User: The target is an HTH merR-type domain-containing protein from an Actinomycetota bacterium: MTSDDRLDPIDRALAELVSRPADATELLTLEQLAERTGVSIVLLEAIEREGFLAPVGQGADRRYTSADVATVEAGLALLDAGLPLGELLDLARRFDEAARGVADRAVDLFVRFVRDPVHGTAASREEATARLVAAFEEMLPAAGTVVAHHFRRLLLDRARARVEDTSP

My starting nanobody is: QVQLQESGGGLVQAGGSLRLSCAASGTSVSDYIVGWYRQAPGKERELVAGIFGDGSTLYADSVKSRFTISRDNAKNTVYLQMNSLKPEDTAVYYCAAAPARSVGNEYWGQGTQVTVSS

Modelled complex:
Amino acid sequence: MTSDDRLDPIDRALAELVSRPADATELLTLEQLAERTGVSIVLLEAIEREGFLAPVGQGADRRYTSADVATVEAGLALLDAGLPLGELLDLARRFDEAARGVADRAVDLFVRFVRDPVHGTAASREEATARLVAAFEEMLPAAGTVVAHHFRRLLLDRARARVEDTSP
Amino acid sequence: QVQLQESGGGLVQAGGSLRLSCAASGTSVSDYIVGWYRQAPGKERELVAGIFGDGSTLYADSVKSRFTISRDNAKNTVYLQMNSLKPEDTAVYYCAAAPARSVGNEYWGQGTQVTVSS
């Protein structure tokens, strides 16, 4: 018996939603991802080891998504701008560690203020599921947008502070 | 022509150490990402350690603190020092080398057997 068998039907539907690839317009093998991005398999496996690729499936059925392509392409842009690969991977590892607590808190807020009220107020199980799926599909991109814009602002602020501290 | 030759495998008792070598010819190893992979019977090949052109390294969690990857540019060789070996480390070990940006230019050694007895 898996943990999914112990969830009520509404939570099971949400668990299935979060298990699906968020951006599934492409399903690529590792070799196809390498060809698509021009990045060697050795480097792609290193990036995956650091947690920055999120393939679906297992073993020979493992596939990479359009989100993985976007991540690799963004990393290439940073390498092209002059960041050494080891420093980029270290920065990514540090970002992942810092972001985990915030992500846990965000999920807690979703459960407390979206999932629980929907569970308590929906007229039917089908209505509750539909409302949760719709809310999740709206809120996930919104959270990503807020984080991306805020982090960009922080980077600019820190860069400005660094320039103002450097006296000619 | 780029060629990679592994050496240093063998039979060792649990708790022991081995040092694998990956000697490269036809290119400078410092221009490549070099990875040590292993494949046990019935298992998928896995990356266990990598070293990049800038000297930075990475390790699989299962071997972290026990394995050390290093590079000697004068000998054009990458090493994998394996300490505190366990029976589950038994596998064929391969080195692979590729530039960061390349498709189809991955080079692989023939592999060297490591067997850890209890």

How does it sit?

Advisor: Structures and binding outcomes here are all computed, not measured. Numbering runs sequentially along each chain, without an antibody scheme.

The binder's CDR3 pairs its backbone with the target loop at Gly38 and Ser40, while its Arg101 forms a salt bridge with target Asp80. Binder Ile33 and Phe52 cover a hydrophobic patch including target Val42, Leu43 and Leu85. Framework Tyr37 and Arg45 engage target Glu45.

User: Do R101P and V103T together make this binder stickier?

Advisor: No, it is predicted to be far less sticky. In CDR3, Arg101 touches target Leu76 besides Asp80, and Val103 rests on target Glu35 and Gly38. The candidate has no reliable pose. Losing the salt bridge may matter, but neither mutation is isolated.

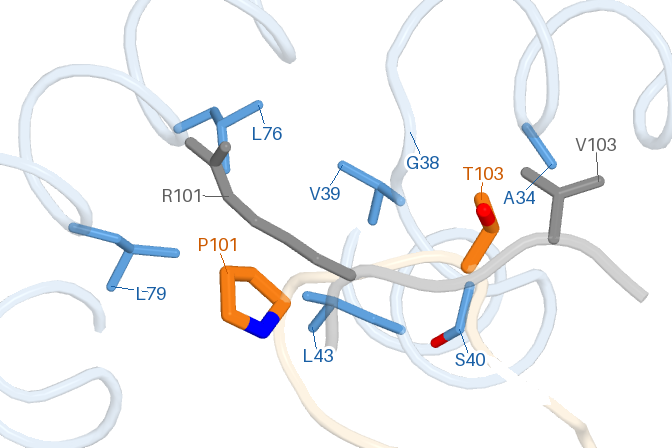
R101P and V103T near target Gly38, Ser40 and Leu76, with old side chains gray, new ones orange and target residues blue. These views use one predicted model apiece and draw its polar contacts as dashes; some don't hold up in repeat predictions, and the text doesn't count them.

User: Does L58Y reduce binding?

Advisor: Yes, predicted binding falls. Leu58 in CDR2 lies against target Ala46 and Arg49. With tyrosine the placement becomes uncertain, so perhaps the larger ring fits poorly among these neighbours.

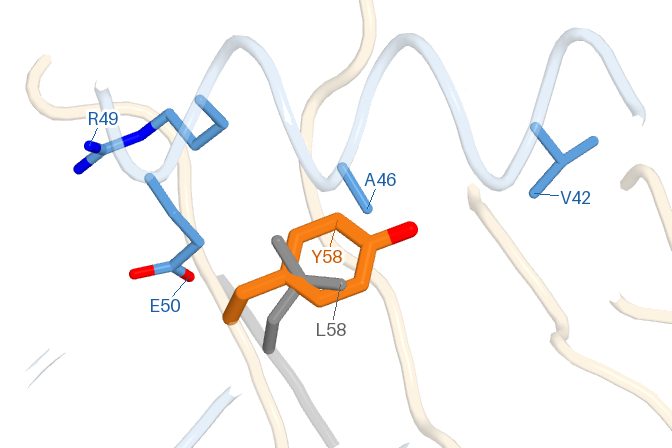
L58Y beside target Ala46, Arg49 and Glu50.

User: Would D54P strengthen the grip?

Advisor: No, the modelled grip weakens sharply, leaving no dependable pose. Asp54 in CDR2 hydrogen-bonds to the backbone of target Gly86. Proline cannot supply that side-chain bond and may also distort the loop.

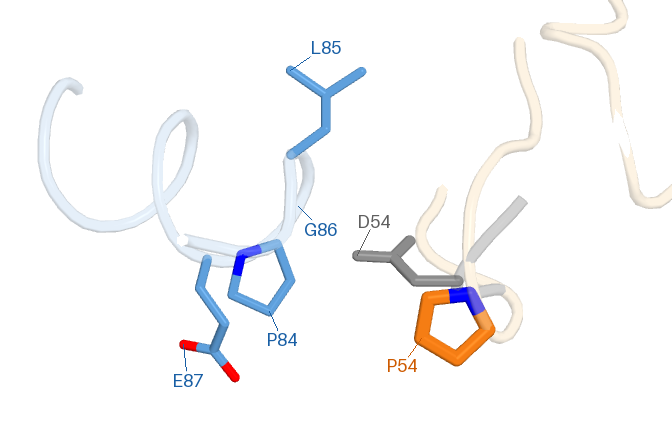
D54P, laid onto the earlier design's pose, near target Leu85, Gly86 and Glu87.

User: Should I prioritize G35E with D54N?

Advisor: No, predicted binding drops steeply and the pose is unresolved. Gly35 in CDR1 has no steady target contact, but glutamate adds bulk and charge there. Asparagine removes the charge from the binder's link to target Gly86. Either could be responsible.

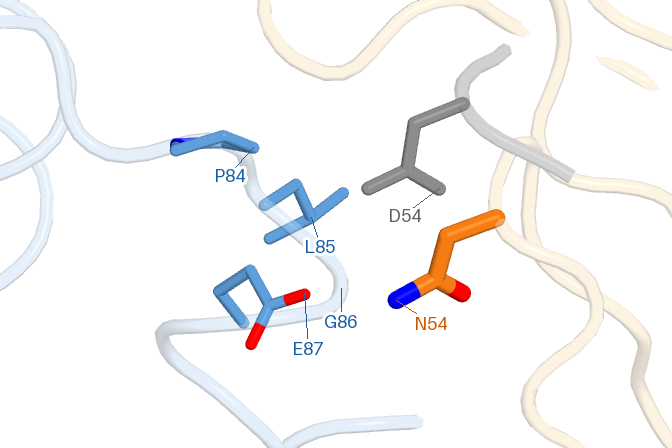
D54N near target Pro84, Gly86 and Glu87.

User: Is binding diminished with T57I, Y59F and P99R?

Advisor: No, it is predicted to be enhanced, and this becomes the baseline. In CDR2, position 57 stays clear of the target and 59 still only grazes target Arg49. In CDR3, Arg99 keeps proline's backbone bond to target Ser40. Binder Val103 newly touches target Ala34, but the contacts do little to explain the gain.

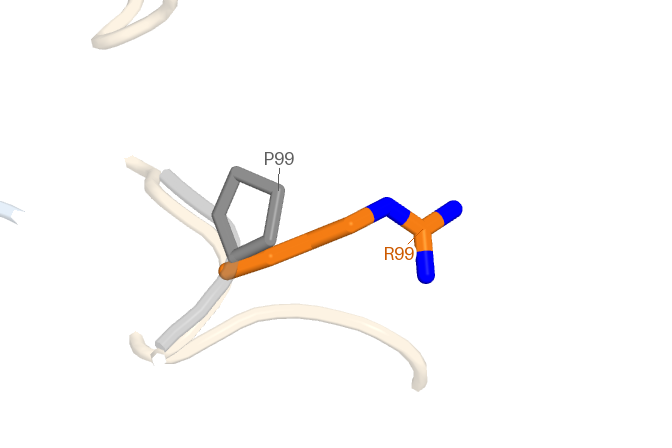
P99R, with no target residue near enough to draw.

User: What do L58F and S102A do to complex formation?

Advisor: They are predicted to disfavour it. Phe58 reaches target Arg49 as well as Ala46. In CDR3, Ala102 trades serine's backbone bond with target Ser40 for one with Gly38, and nestles against Val39 and Ser40. Binder Val103 loses target Ala34 and Glu35, and binder Ser56 loses Gly86, suggesting a costly shift.

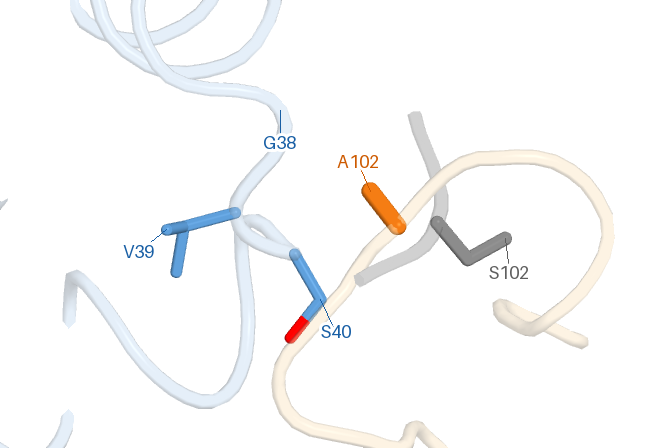
S102A beside target Gly38, Val39 and Ser40.

User: Does S56F make the binder stickier?

Advisor: Yes, it is predicted to be stickier, and joins the baseline. Ser56 in CDR2 touches only target Gly86, whereas phenylalanine also spreads over Leu89, Asp90 and Arg93. The binder's Ile57 backbone gains a hydrogen bond to that arginine. The ring probably helps by burying helical surface that serine cannot reach.

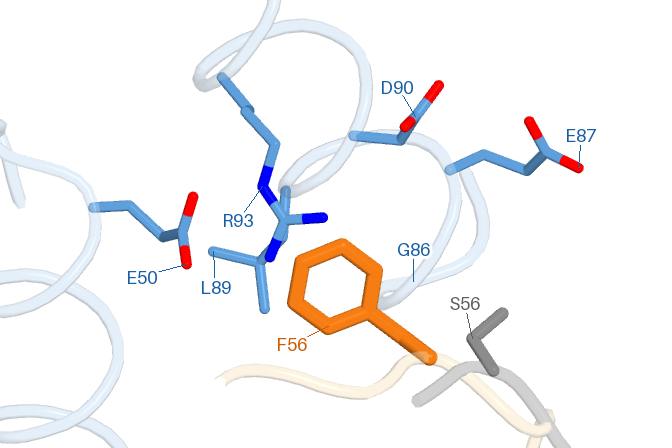
S56F with target Gly86, Leu89, Asp90 and Arg93.

User: Do I33T, A98P and R99N reduce binding?

Advisor: Yes, the predicted loss is large, with no trustworthy pose. Ile33 in CDR1 covers target Val42 and Leu43, while in CDR3, Ala98 touches Val42 and Arg99's backbone bonds to Ser40. Threonine is less hydrophobic and proline constrains the loop, but the blame cannot be divided.

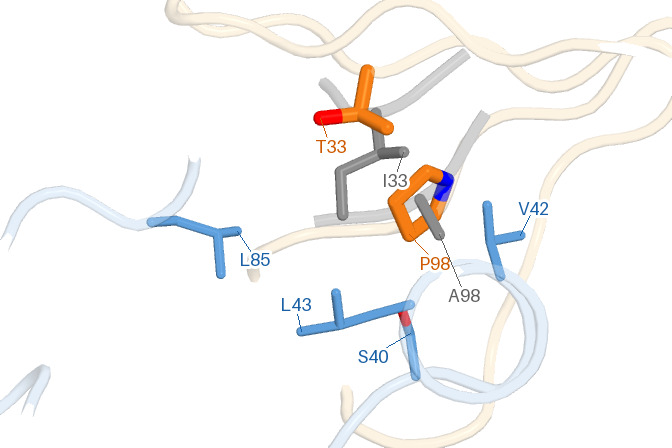
I33T and A98P, laid onto the earlier design's pose, near target Ser40, Val42 and Leu43.

User: Would L58K with R99S strengthen the grip?

Advisor: No, the computed grip is much weaker and the placement uncertain. Lysine puts positive charge where leucine meets target Ala46 and Arg49, which could repel the arginine. Replacing binder Arg99, whose backbone holds target Ser40, may contribute too.

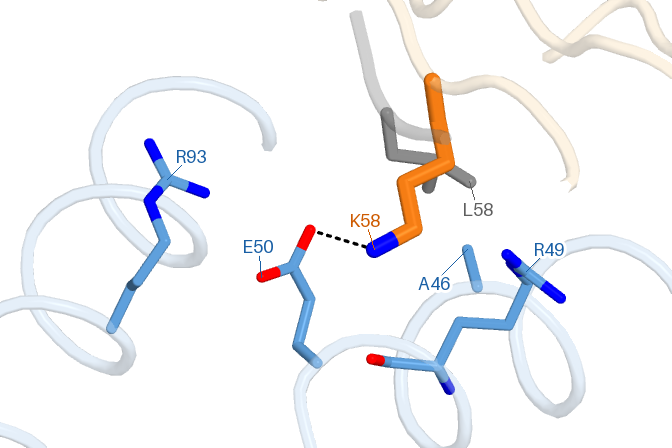
L58K near target Ala46, Arg49 and Glu50.

User: Should I prioritize F52T with L58Y?

Advisor: Yes, predicted binding rises, making this the baseline. In CDR2, Thr52 keeps target Leu85 but gives up phenylalanine's contacts with Leu43, Ala46 and Leu89. Tyr58 retains target Ala46 and Arg49, and binder Phe56 gains target Glu50.

L58Y alone lowers the starting design's predicted binding, so context seems to matter. Shrinking residue 52 may make room for tyrosine, though F52T is not isolated and the baseline has also changed.

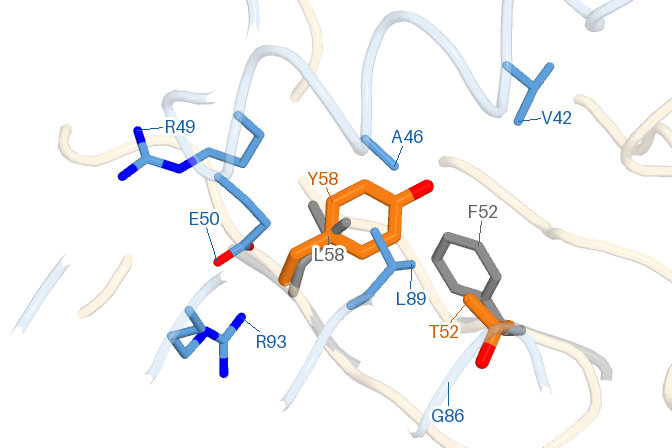
F52T and L58Y near target Ala46, Arg49 and Leu89.

User: Is binding diminished in the I33Y candidate?

Advisor: Yes, the prediction is diminished binding. Tyrosine keeps target Val42 and reaches Ala46, but loses Leu43 and Leu85. Binder Asp54 also ends up near the like-charged target Glu87. The hydrophobic patch seems to suit a compact, branched side chain better.

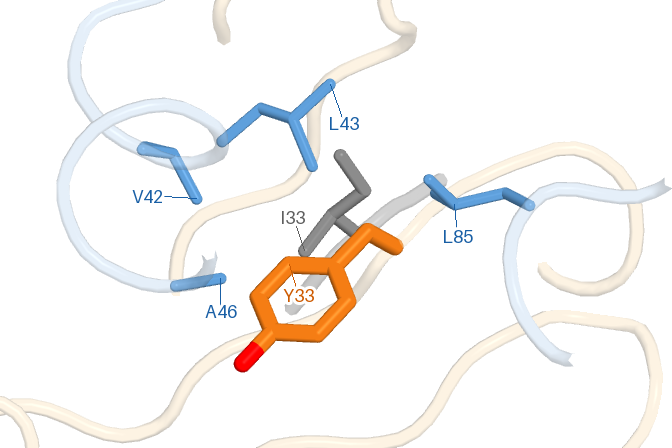
I33Y with target Val42, Leu43, Ala46 and Leu85.

User: Predict the effect of V103L on complex formation.

Advisor: It is expected to be essentially unaffected, so valine stays. Val103 touches target Ala34, Glu35, Gly38 and Val39, while leucine makes no lasting contact. That packing apparently contributes little.

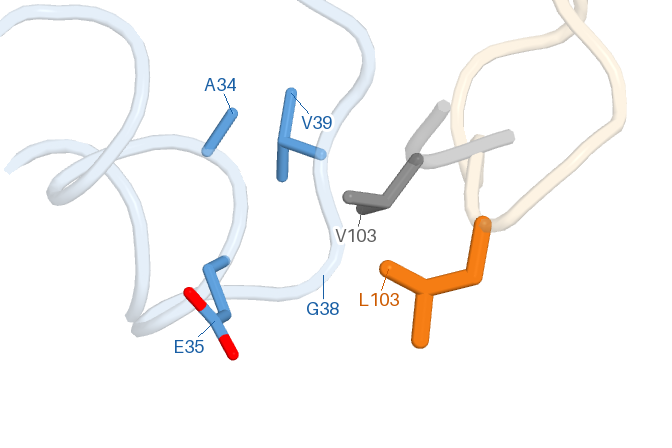
V103L near target Ala34, Glu35, Gly38 and Val39.

User: Do T52D and F59W make it stickier?

Advisor: No, far less sticky in the prediction. Asp52 swaps threonine's packing on target Leu85 for a hydrogen bond to Gly86's backbone. Trp59 preserves phenylalanine's backbone bond to target Arg49. A charge beside hydrophobic surface and binder Asp54 could be costly, though tryptophan may share the blame.

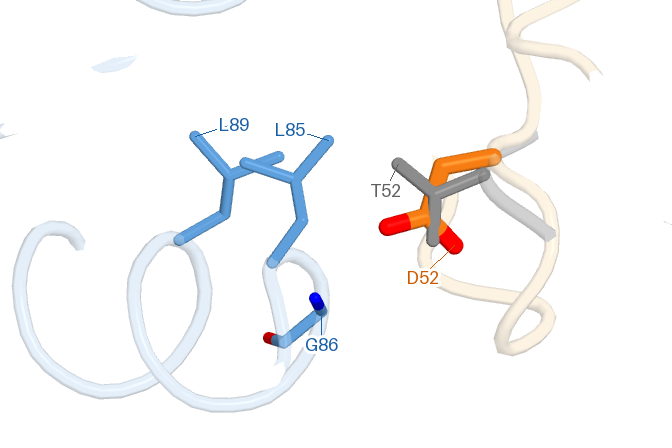
T52D near target Leu85, Gly86 and Leu89.

User: Do D54R, F56L and Y58P reduce binding?

Advisor: Yes, predicted binding falls heavily and no convincing pose emerges. Together they reverse the charge that meets target Gly86, remove the ring over Leu89 and Arg93, and put proline where tyrosine covers Ala46 and Arg49. Their separate effects are unknown.

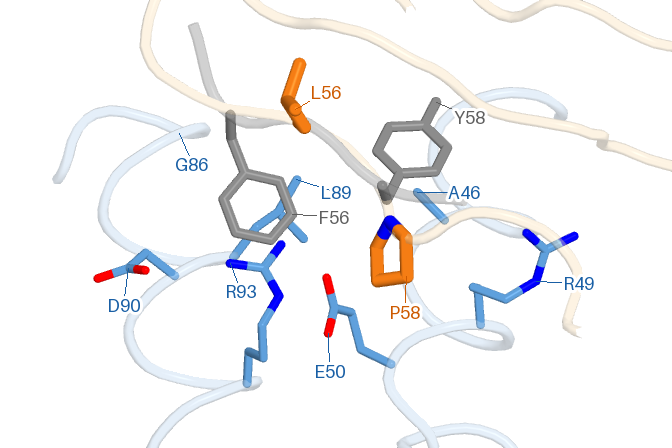
F56L and Y58P near target Ala46, Arg49, Leu89 and Arg93.

User: Would T52L with E106K strengthen the grip?

Advisor: No, the predicted grip weakens. Leu52 adds target Leu89 to Leu85. In CDR3, Lys106 touches target Ile41 and Val42 and forms a salt bridge with Glu45, but loses glutamate's hydrogen bond to Ile41's backbone. Binder Ile33 also loses target Leu85. The new contacts apparently fail to compensate.

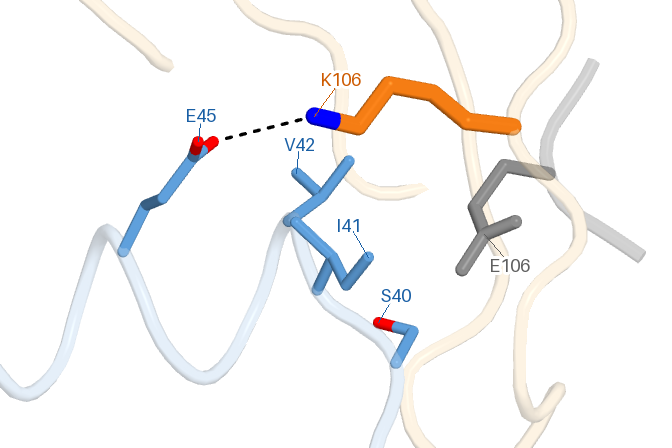
E106K with target Ile41, Val42 and Glu45.

User: Should I prioritize F59G?

Advisor: There is no particular reason to, as predicted binding is about unchanged, and phenylalanine stays. Glycine makes the same backbone hydrogen bond to target Arg49, suggesting the ring is dispensable.

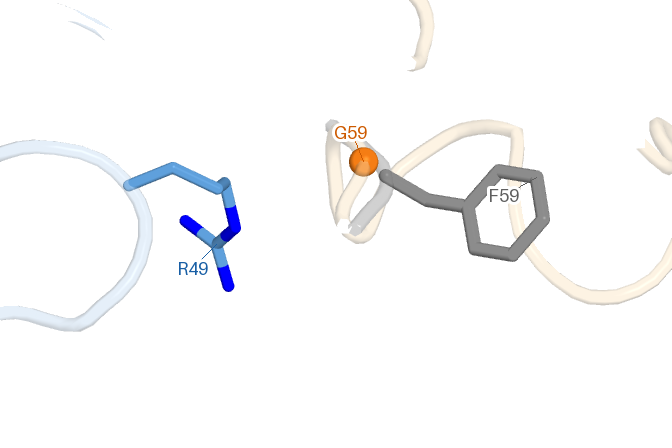
F59G beside target Arg49.

User: Which design comes out best, and what does this target want?

Advisor: The best carries F52T, S56F, T57I, L58Y, Y59F and P99R. It has a confidently modelled interface and far better predicted binding than the start.

Its sequence is: QVQLQESGGGLVQAGGSLRLSCAASGTSVSDYIVGWYRQAPGKERELVAGITGDGFIYFADSVKSRFTISRDNAKNTVYLQMNSLKPEDTAVYYCAAARARSVGNEYWGQGTQVTVSS

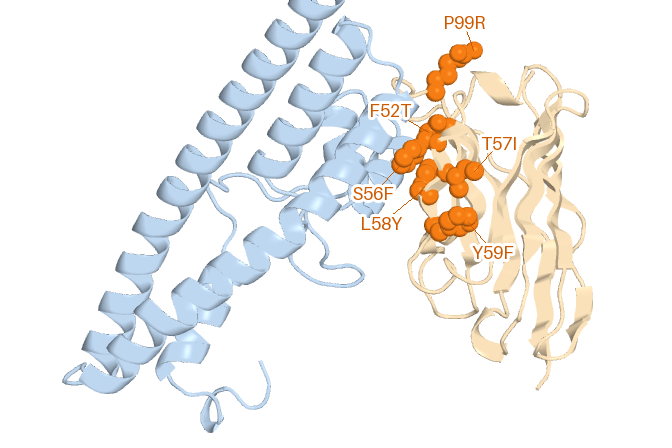
The whole final complex, with the target pale blue, the binder pale orange and side chains that differ from the start as orange spheres.

The predictions favour an aromatic ring at binder position 56 over target Leu89, Asp90 and Arg93, the only gain traced to a single mutation. They also favour compact, hydrophobic Ile33 on target Val42, Leu43 and Leu85, and Asp54 bonded to target Gly86. Tyr58 suits target Ala46 and Arg49 when accompanied by small, neutral Thr52.

The favoured designs keep CDR3's backbone against target Ser40, binder Arg101 paired with target Asp80, Glu106 bonded to target Ile41, and framework Tyr37 and Arg45 on target Glu45, though these are not tested individually. Binder positions 59 and 103 appear more tolerant.

The predictions argue against proline at 54 and tyrosine at 33. On evidence from combined mutations only, they also discourage charge at 35, 52 or 58 and proline at 58, 98 or 101.